# Recognition of a Polaribacter GxxExxY protein by a minibinder

The target is a GxxExxY protein from Polaribacter, or possibly one domain of it, and its partner is an 82-residue minibinder.

Target sequence: MEKNSESNYQFGEITNKIIQAFYQVYNEIGFGFEKEVYINSLDLAFKNLNLNSEKNREIEILFNNEKVGVYNANLIVEEKILVQVFCVENFFENLEQKVYNELKLSKYNIALILNFGIKPEFKRKQI

Starting binder: DEEEEEEEEMEDYFEGFQAFMAYAKSQGMSDEREEEFQRYMREFEENMRRVRRGEMSLSELREFVRRMERWLREQGFKVSVQ

Structure prediction before any mutation:
């Protein structure tokens, strides 16, 4: 059975729009700014694509139902997709693992990692 | 497993190009450029099927993706999905 006939890519319409916004922001603004610039630009672009998003939500990390820490979700889109923004020169494996761990410890099942580096790079992680 | 991971990478490339095409259209891409992009997308999808059927190598598919990225850069777009 071909992959596209299954739900391997949950919320594909939403993720497609997120990636559209990523390319729009990268092509219009370029790299080299602070992360907050890209988070704010993405939020605006999401609204133009009719996506609801929340910026910079603090998410509790729990162990045995007790809070052991927090992390910041840079954007949460449609209350379903975690979006984490980086401004590093190149992706490397430890960033992907970090976001995957964040995803595993959240209620979300899909994360998109968006890197505003010298190349526009993204990666999908899902459970 | 290494083969499965590379296939997932190619699926991400495909998703990225689909989103990029929608963005490019919103920026006033000419009909001629849009038709060429669509030809690349159809070929990409078919090449992914050929890889699954053993008719094309993953290395050949990766080379196709590089040609597609080059074409997009020649159109003045900044693109790379990994």
């Amino acid at each position: 059975m071909e992959k596209n006939s299954e739900s391997n890519y949950q919320f594909g319409e939403i993720t497609n729009k997120i990636i559209q916004a990523f390319y729009q922001v990268y092509n219009e603004i370029g790299f080299g700014f602070e992360k907050e610039v890209y988070i704010n630009s993405l939020d605006l672009a999401f609204k133009n694509l009719n996506l609801n998003s929340e910026k910079n939500r603090e998410i509790e990390i729990l162990f045995n139902n007790e809070k052991v820490g927090v992390y910041n979700a840079n954007l949460i889109v449609e209350e379903k997709i975690l979006v984490q923004v980086f401004c590093v020169e190149n992706f490397f494996e430890n960033l992907e693992q970090k976001v995957y761990n964040e995803l595993k410890l959240s209620k979300y099942n899909i994360a998109l990692i968006l890197n505003f580096g010298i190349k526009p790079e993204f990666k999908r992680k899902q459970i | 497993d290494e083969e499965e991971e590379e296939e997932e990478e190619m699926e991400d490339y495909f998703e990225g190009f689909q989103a990029f095409m929608a963005y490019a259209k919103s920026q006033g891409m000419s009909d001629e450029r849009e038709e060429e992009f669509q030809r690349y997308m159809r070929e990409f999808e078919e090449n992914m099927r050929r890889v699954r059927r053993g008719e094309m190598s993953l290395s050949e598919l990766r080379e196709f993706v590089r040609r597609m990225e080059r074409w997009l850069r020649e159109q003045g777009f900044k693109v790379s999905v990994q």

The site centres on a target helix where Ile19 and Tyr23 lie among the polar Asn16, Gln20 and Asn27. The binder meets it with its first helix and a loop near its C-terminus. All structures and outcomes here are computed, and none is measured.

Each candidate makes one binder mutation in the baseline, the best design so far.

## 1. Glu7Tyr

Introduced into the binder, Glu7Tyr leaves predicted affinity about the same. Neither side chain at this first-helix position keeps in contact with the target, which probably explains the indifference. The baseline stands.

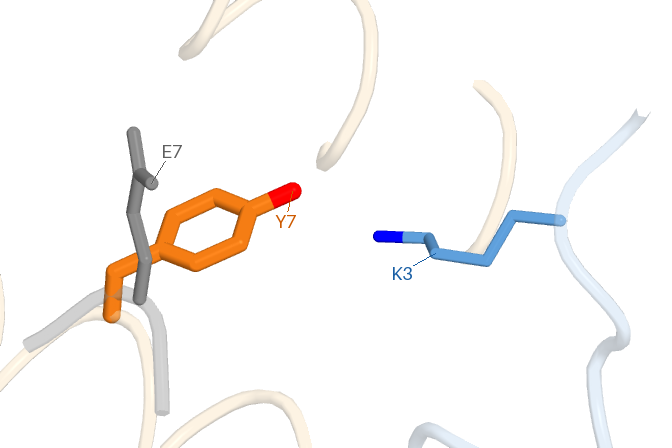
Binder mutation Glu7Tyr with target Lys3, showing the old side chain in gray, the new in orange and the target residue in blue. Dashes in these pictures mark polar contacts in a single prediction; some don't hold up in repeat predictions, and the text doesn't count them.

## 2. Ala19Ser

The Ala19Ser variant is predicted to be a worse binder than the baseline and is dropped. The first-helix alanine rests against target Asn16, Ile19 and Gln20, whereas serine yields no reliable binding arrangement. Its hydroxyl may be crowded, or buried without a partner.

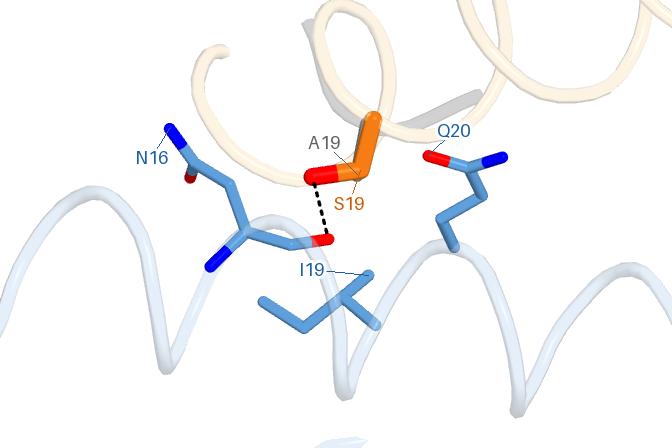
Binder mutation Ala19Ser with target Asn16, Ile19 and Gln20.

## 3. Ala19Val

Modelled binding after Ala19Val is far worse than that of the baseline. The binder can no longer be placed with confidence, suggesting that a branched side chain is too bulky where alanine meets the target helix. Alanine stays.

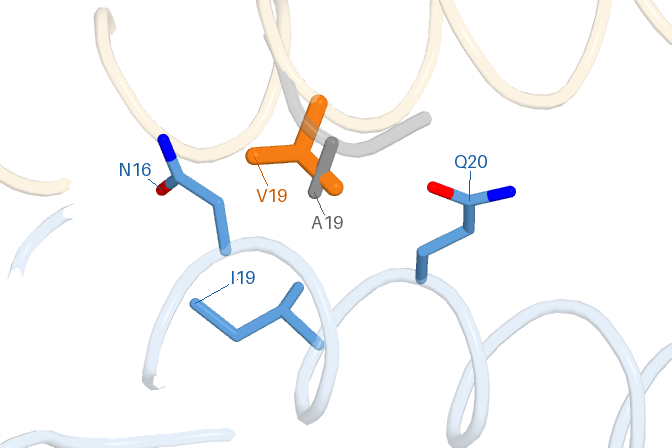
Binder mutation Ala19Val with target Asn16, Ile19 and Gln20.

## 4. Ser80Tyr

Computationally, the binder carrying Ser80Tyr binds comparably to the baseline. In the loop, serine grazes target Lys119, Pro120 and Glu121, while tyrosine leans on Lys119. The closer contact brings no evident benefit, and serine is retained.

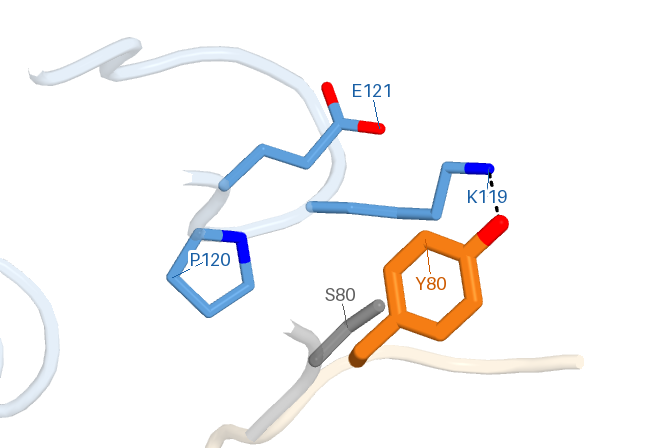
Binder mutation Ser80Tyr with target Lys119, Pro120 and Glu121.

## 5. Glu11Ile

With Glu11Ile, the binder is expected to bind more readily, and this candidate becomes the baseline. The first-helix glutamate lies against target Tyr9, yet isoleucine has no lasting partner. The gains appear in the loop, where binder Ser80 forms a backbone hydrogen bond to target Tyr23 and meets target Pro120. The benefit may therefore be indirect, since local contacts do not explain it.

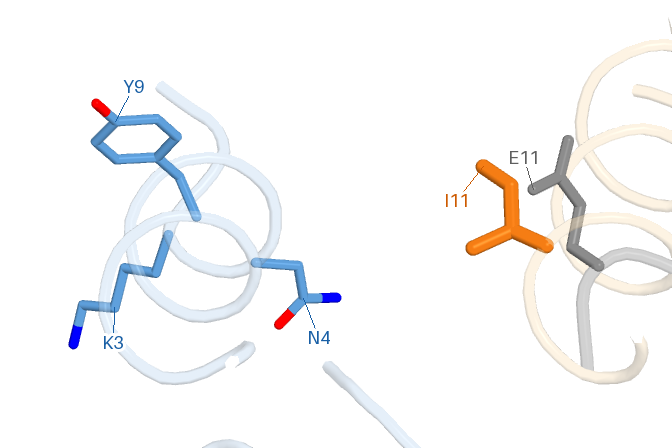
Binder mutation Glu11Ile with target Lys3, Asn4 and Tyr9.

## 6. Gly16Tyr

If Gly16Tyr is introduced, the predicted verdict is severe impairment. The first-helix glycine lies just within reach of target Ile19, Tyr23 and Phe122, and with tyrosine no dependable complex emerges. The helices probably approach too closely to admit a ring, so glycine stays.

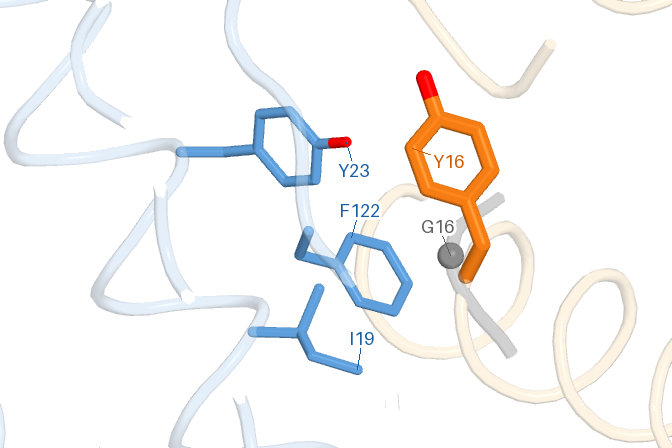
Binder mutation Gly16Tyr with target Ile19, Tyr23 and Phe122.

## 7. Ala19Gly

Ala19Gly gives a computed affinity that is essentially conserved. Lacking the methyl group, the residue only brushes target Asn16, Ile19, Gln20 and Tyr23. Binder Tyr23 gains contact with target Gln20, while binder Glu15 loses its hydrogen bond to target Thr15 and its contact with target Ile19. Position 19 seems to tolerate shrinking better than growth. The baseline is unchanged.

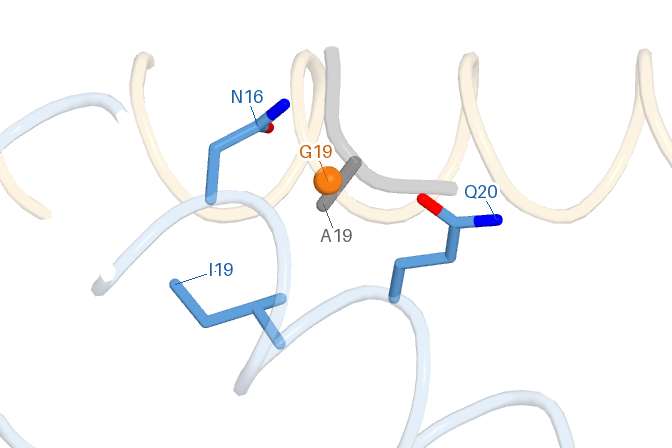
Binder mutation Ala19Gly with target Asn16, Ile19 and Gln20.

## 8. Ser80His

The Ser80His variant is predicted to be about as good a binder as the baseline and is not adopted. Histidine keeps the backbone hydrogen bond to target Tyr23 and the contact with Pro120, and also reaches target Lys119 and Glu121. As with tyrosine, extra side-chain contact appears to add little.

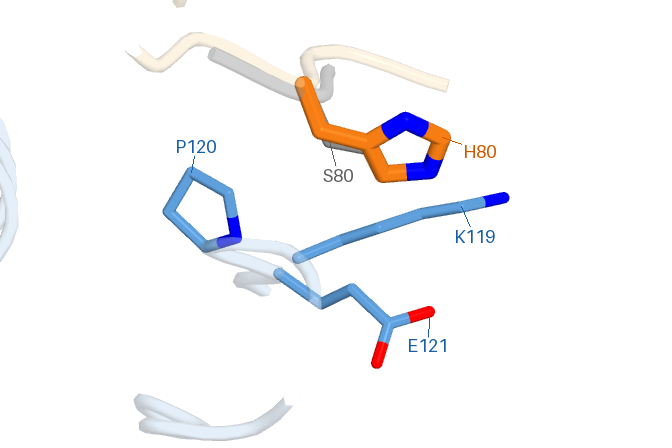
Binder mutation Ser80His with target Lys119, Pro120 and Glu121.

## 9. Glu15Ile

Predicted binding after Glu15Ile is far better than that of the baseline, and the mutation is carried forward. The first-helix glutamate hydrogen-bonds to target Thr15, touches Ile19 and forms a salt bridge with Arg124. Isoleucine instead settles against target Phe122 and Arg124. Binder Glu8 now pairs with that arginine, and binder Ser80 gains contact with target Lys119.

A plausible reading is that this partly nonpolar patch suits a hydrocarbon better than a carboxylate, which is costly to strip of water, especially when another acid can supply the salt bridge.

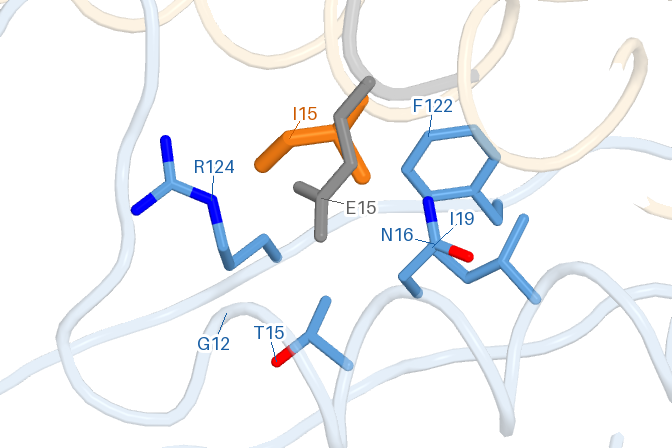
Binder mutation Glu15Ile with target Gly12, Thr15, Asn16, Ile19, Phe122 and Arg124.

## 10. Phe20Met

Computationally, the binder carrying Phe20Met binds more favorably than the baseline and replaces it. Both side chains reach from the first helix to target Tyr23. Binder Ile15 gains contact with target Ile19, binder Ala19 exchanges target Asn16 for target Tyr23, and the binder's own Tyr23 leaves that tyrosine. Flexible methionine may let the helices seat better than a rigid ring does.

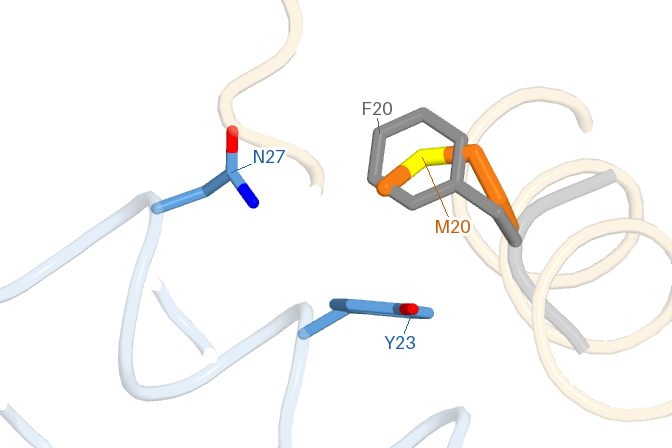
Binder mutation Phe20Met with target Tyr23 and Asn27.

## 11. Arg49Tyr

With Arg49Tyr, the binder is expected to bind far less readily, so arginine stays. Neither residue, on the second helix, consistently touches the target. Binder Val81 gains a backbone hydrogen bond to target Lys119, but binder Glu8 loses its hydrogen bond to target Gln126, and binder Ile15 parts from target Thr15 and Ile19. How the mutation acts at this distance is unclear.

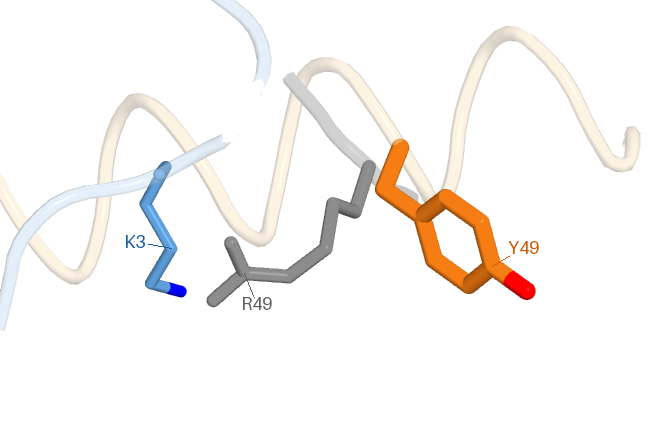
Binder mutation Arg49Tyr with target Lys3.

## 12. Val79Ile

If Val79Ile is introduced, the computed verdict is impairment, and valine is kept. Either loop residue contacts target Tyr23, but with isoleucine, binder Glu8 loses target Gln126 and binder Ile15 loses target Thr15 and Ile19. The extra carbon may nudge the first helix out of position.

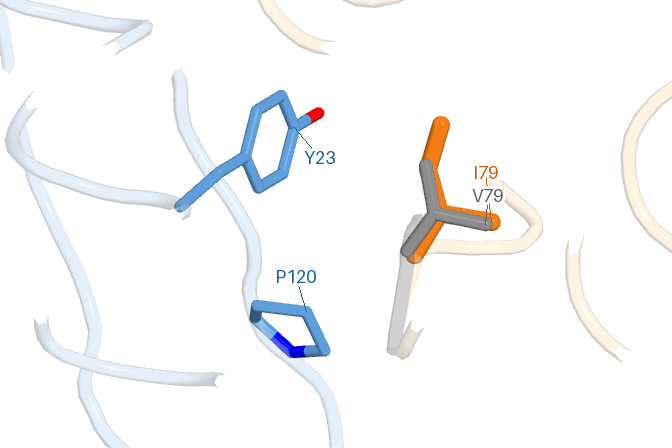
Binder mutation Val79Ile with target Tyr23 and Pro120.

## 13. Ser80His

Introduced into the present baseline, Ser80His again leaves predicted affinity about the same. Serine already provides the backbone hydrogen bond to target Tyr23 and touches target Lys119 and Pro120. Histidine adds only target Glu121 and is not retained.

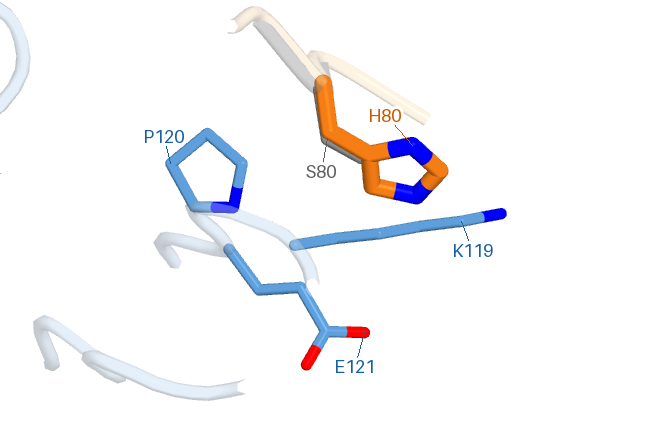
Binder mutation Ser80His with target Lys119, Pro120 and Glu121.

## 14. Ala19Leu

The Ala19Leu variant is modelled as a far worse binder than the baseline and is discarded. Alanine now nestles among target Ile19, Gln20 and Tyr23. Leucine leaves the binder's placement uncertain, probably because it overfills this space.

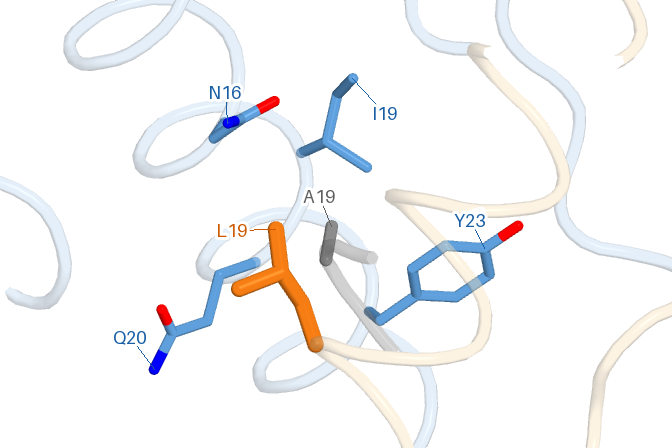
Binder mutation Ala19Leu with target Asn16, Ile19, Gln20 and Tyr23.

## 15. Ala19Val

Predicted binding after Ala19Val is far worse than that of the present baseline. Valine touches target Ile19 and Gln20 but not Tyr23, and the binder moves. Binder Ile15 trades target Thr15 for Phe11, binder Met48 meets target Tyr9, and binder Glu8 loses its links to target Arg124 and Gln126. Added bulk seems to displace the helix, and alanine remains.

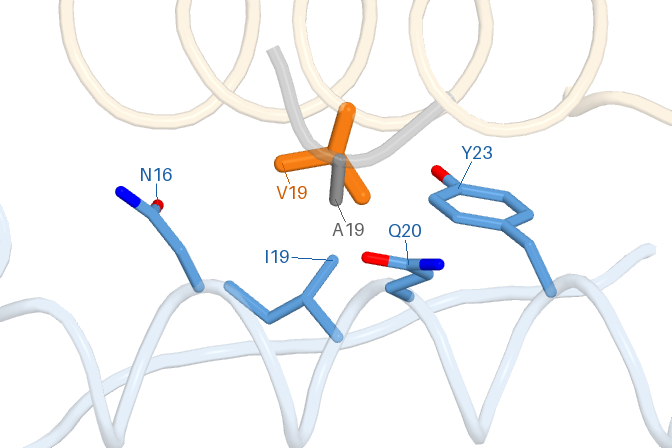
Binder mutation Ala19Val with target Asn16, Ile19, Gln20 and Tyr23.

## 16. Glu45Lys

Computationally, the binder carrying Glu45Lys binds comparably to the baseline, which stands. This second-helix position makes no persistent target contact with either charge, so the reversal probably goes unfelt at the interface.

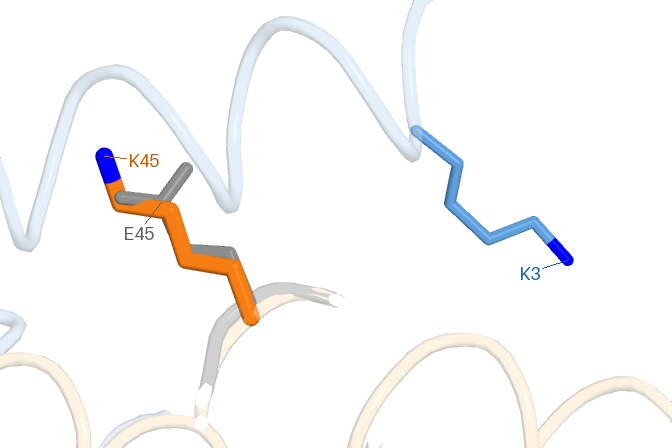
Binder mutation Glu45Lys with target Lys3.

## 17. Lys78Leu

With Lys78Leu, the binder is expected to bind far less readily, so lysine stays. Leucine keeps the loop's contact with target Tyr26 and its backbone hydrogen bond to Asn27, but no longer lies against that asparagine. Binder Ser80 loses its backbone bond to target Tyr23, while binder Glu8 and Ile15 lose target Gln126 and Thr15, respectively. Lysine's long, unbranched chain may help seat the loop and, through it, the helix.

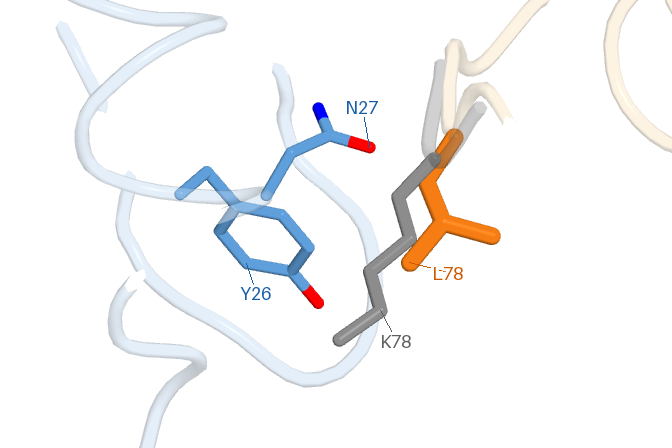
Binder mutation Lys78Leu with target Tyr26 and Asn27.

## What the target asks of a binder

The best design is candidate 10, Glu11Ile/Glu15Ile/Phe20Met. It is predicted to bind far better than the starting binder, and its interface is modelled with confidence.

Final binder: DEEEEEEEEMIDYFIGFQAMMAYAKSQGMSDEREEEFQRYMREFEENMRRVRRGEMSLSELREFVRRMERWLREQGFKVSVQ

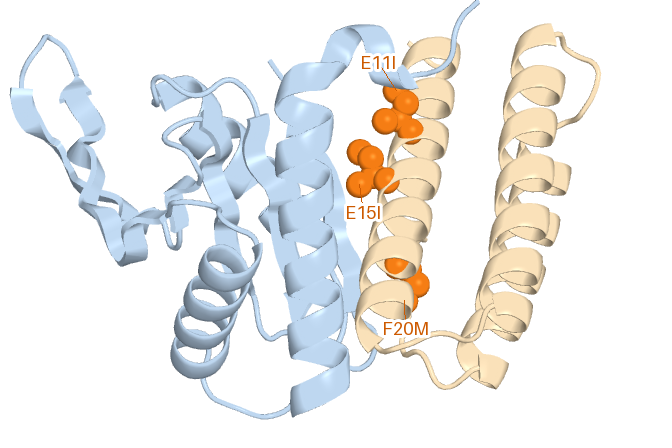
The whole final complex, with the target in pale blue, the binder in pale orange and the Glu11Ile/Glu15Ile/Phe20Met side chains as orange spheres.

The predictions favor a largely nonpolar face on the binder's first helix. Ile15 covers target Thr15, Ile19, Phe122 and Arg124, Ile11 also meets that arginine in the final complex, and Met20 lies against target Tyr23. At one end of this face, binder Glu8 and Asp12 form salt bridges with target Arg124. At the other, binder Ala22 meets target Gln20, and binder Tyr23 meets target Gln24 and Asn27.

In the binder's loop, the predictions favor Lys78 and Val79, with backbone hydrogen bonds from positions 78 and 80 to target Asn27 and Tyr23. Serine suffices at position 80.

Where the helices meet, they favor small binder residues: glycine at 16, and alanine or glycine at 19. They argue against tyrosine at 16, side chains larger than alanine at 19, leucine at 78 and isoleucine at 79, and also against tyrosine at 49, even though it has no lasting contact with the target.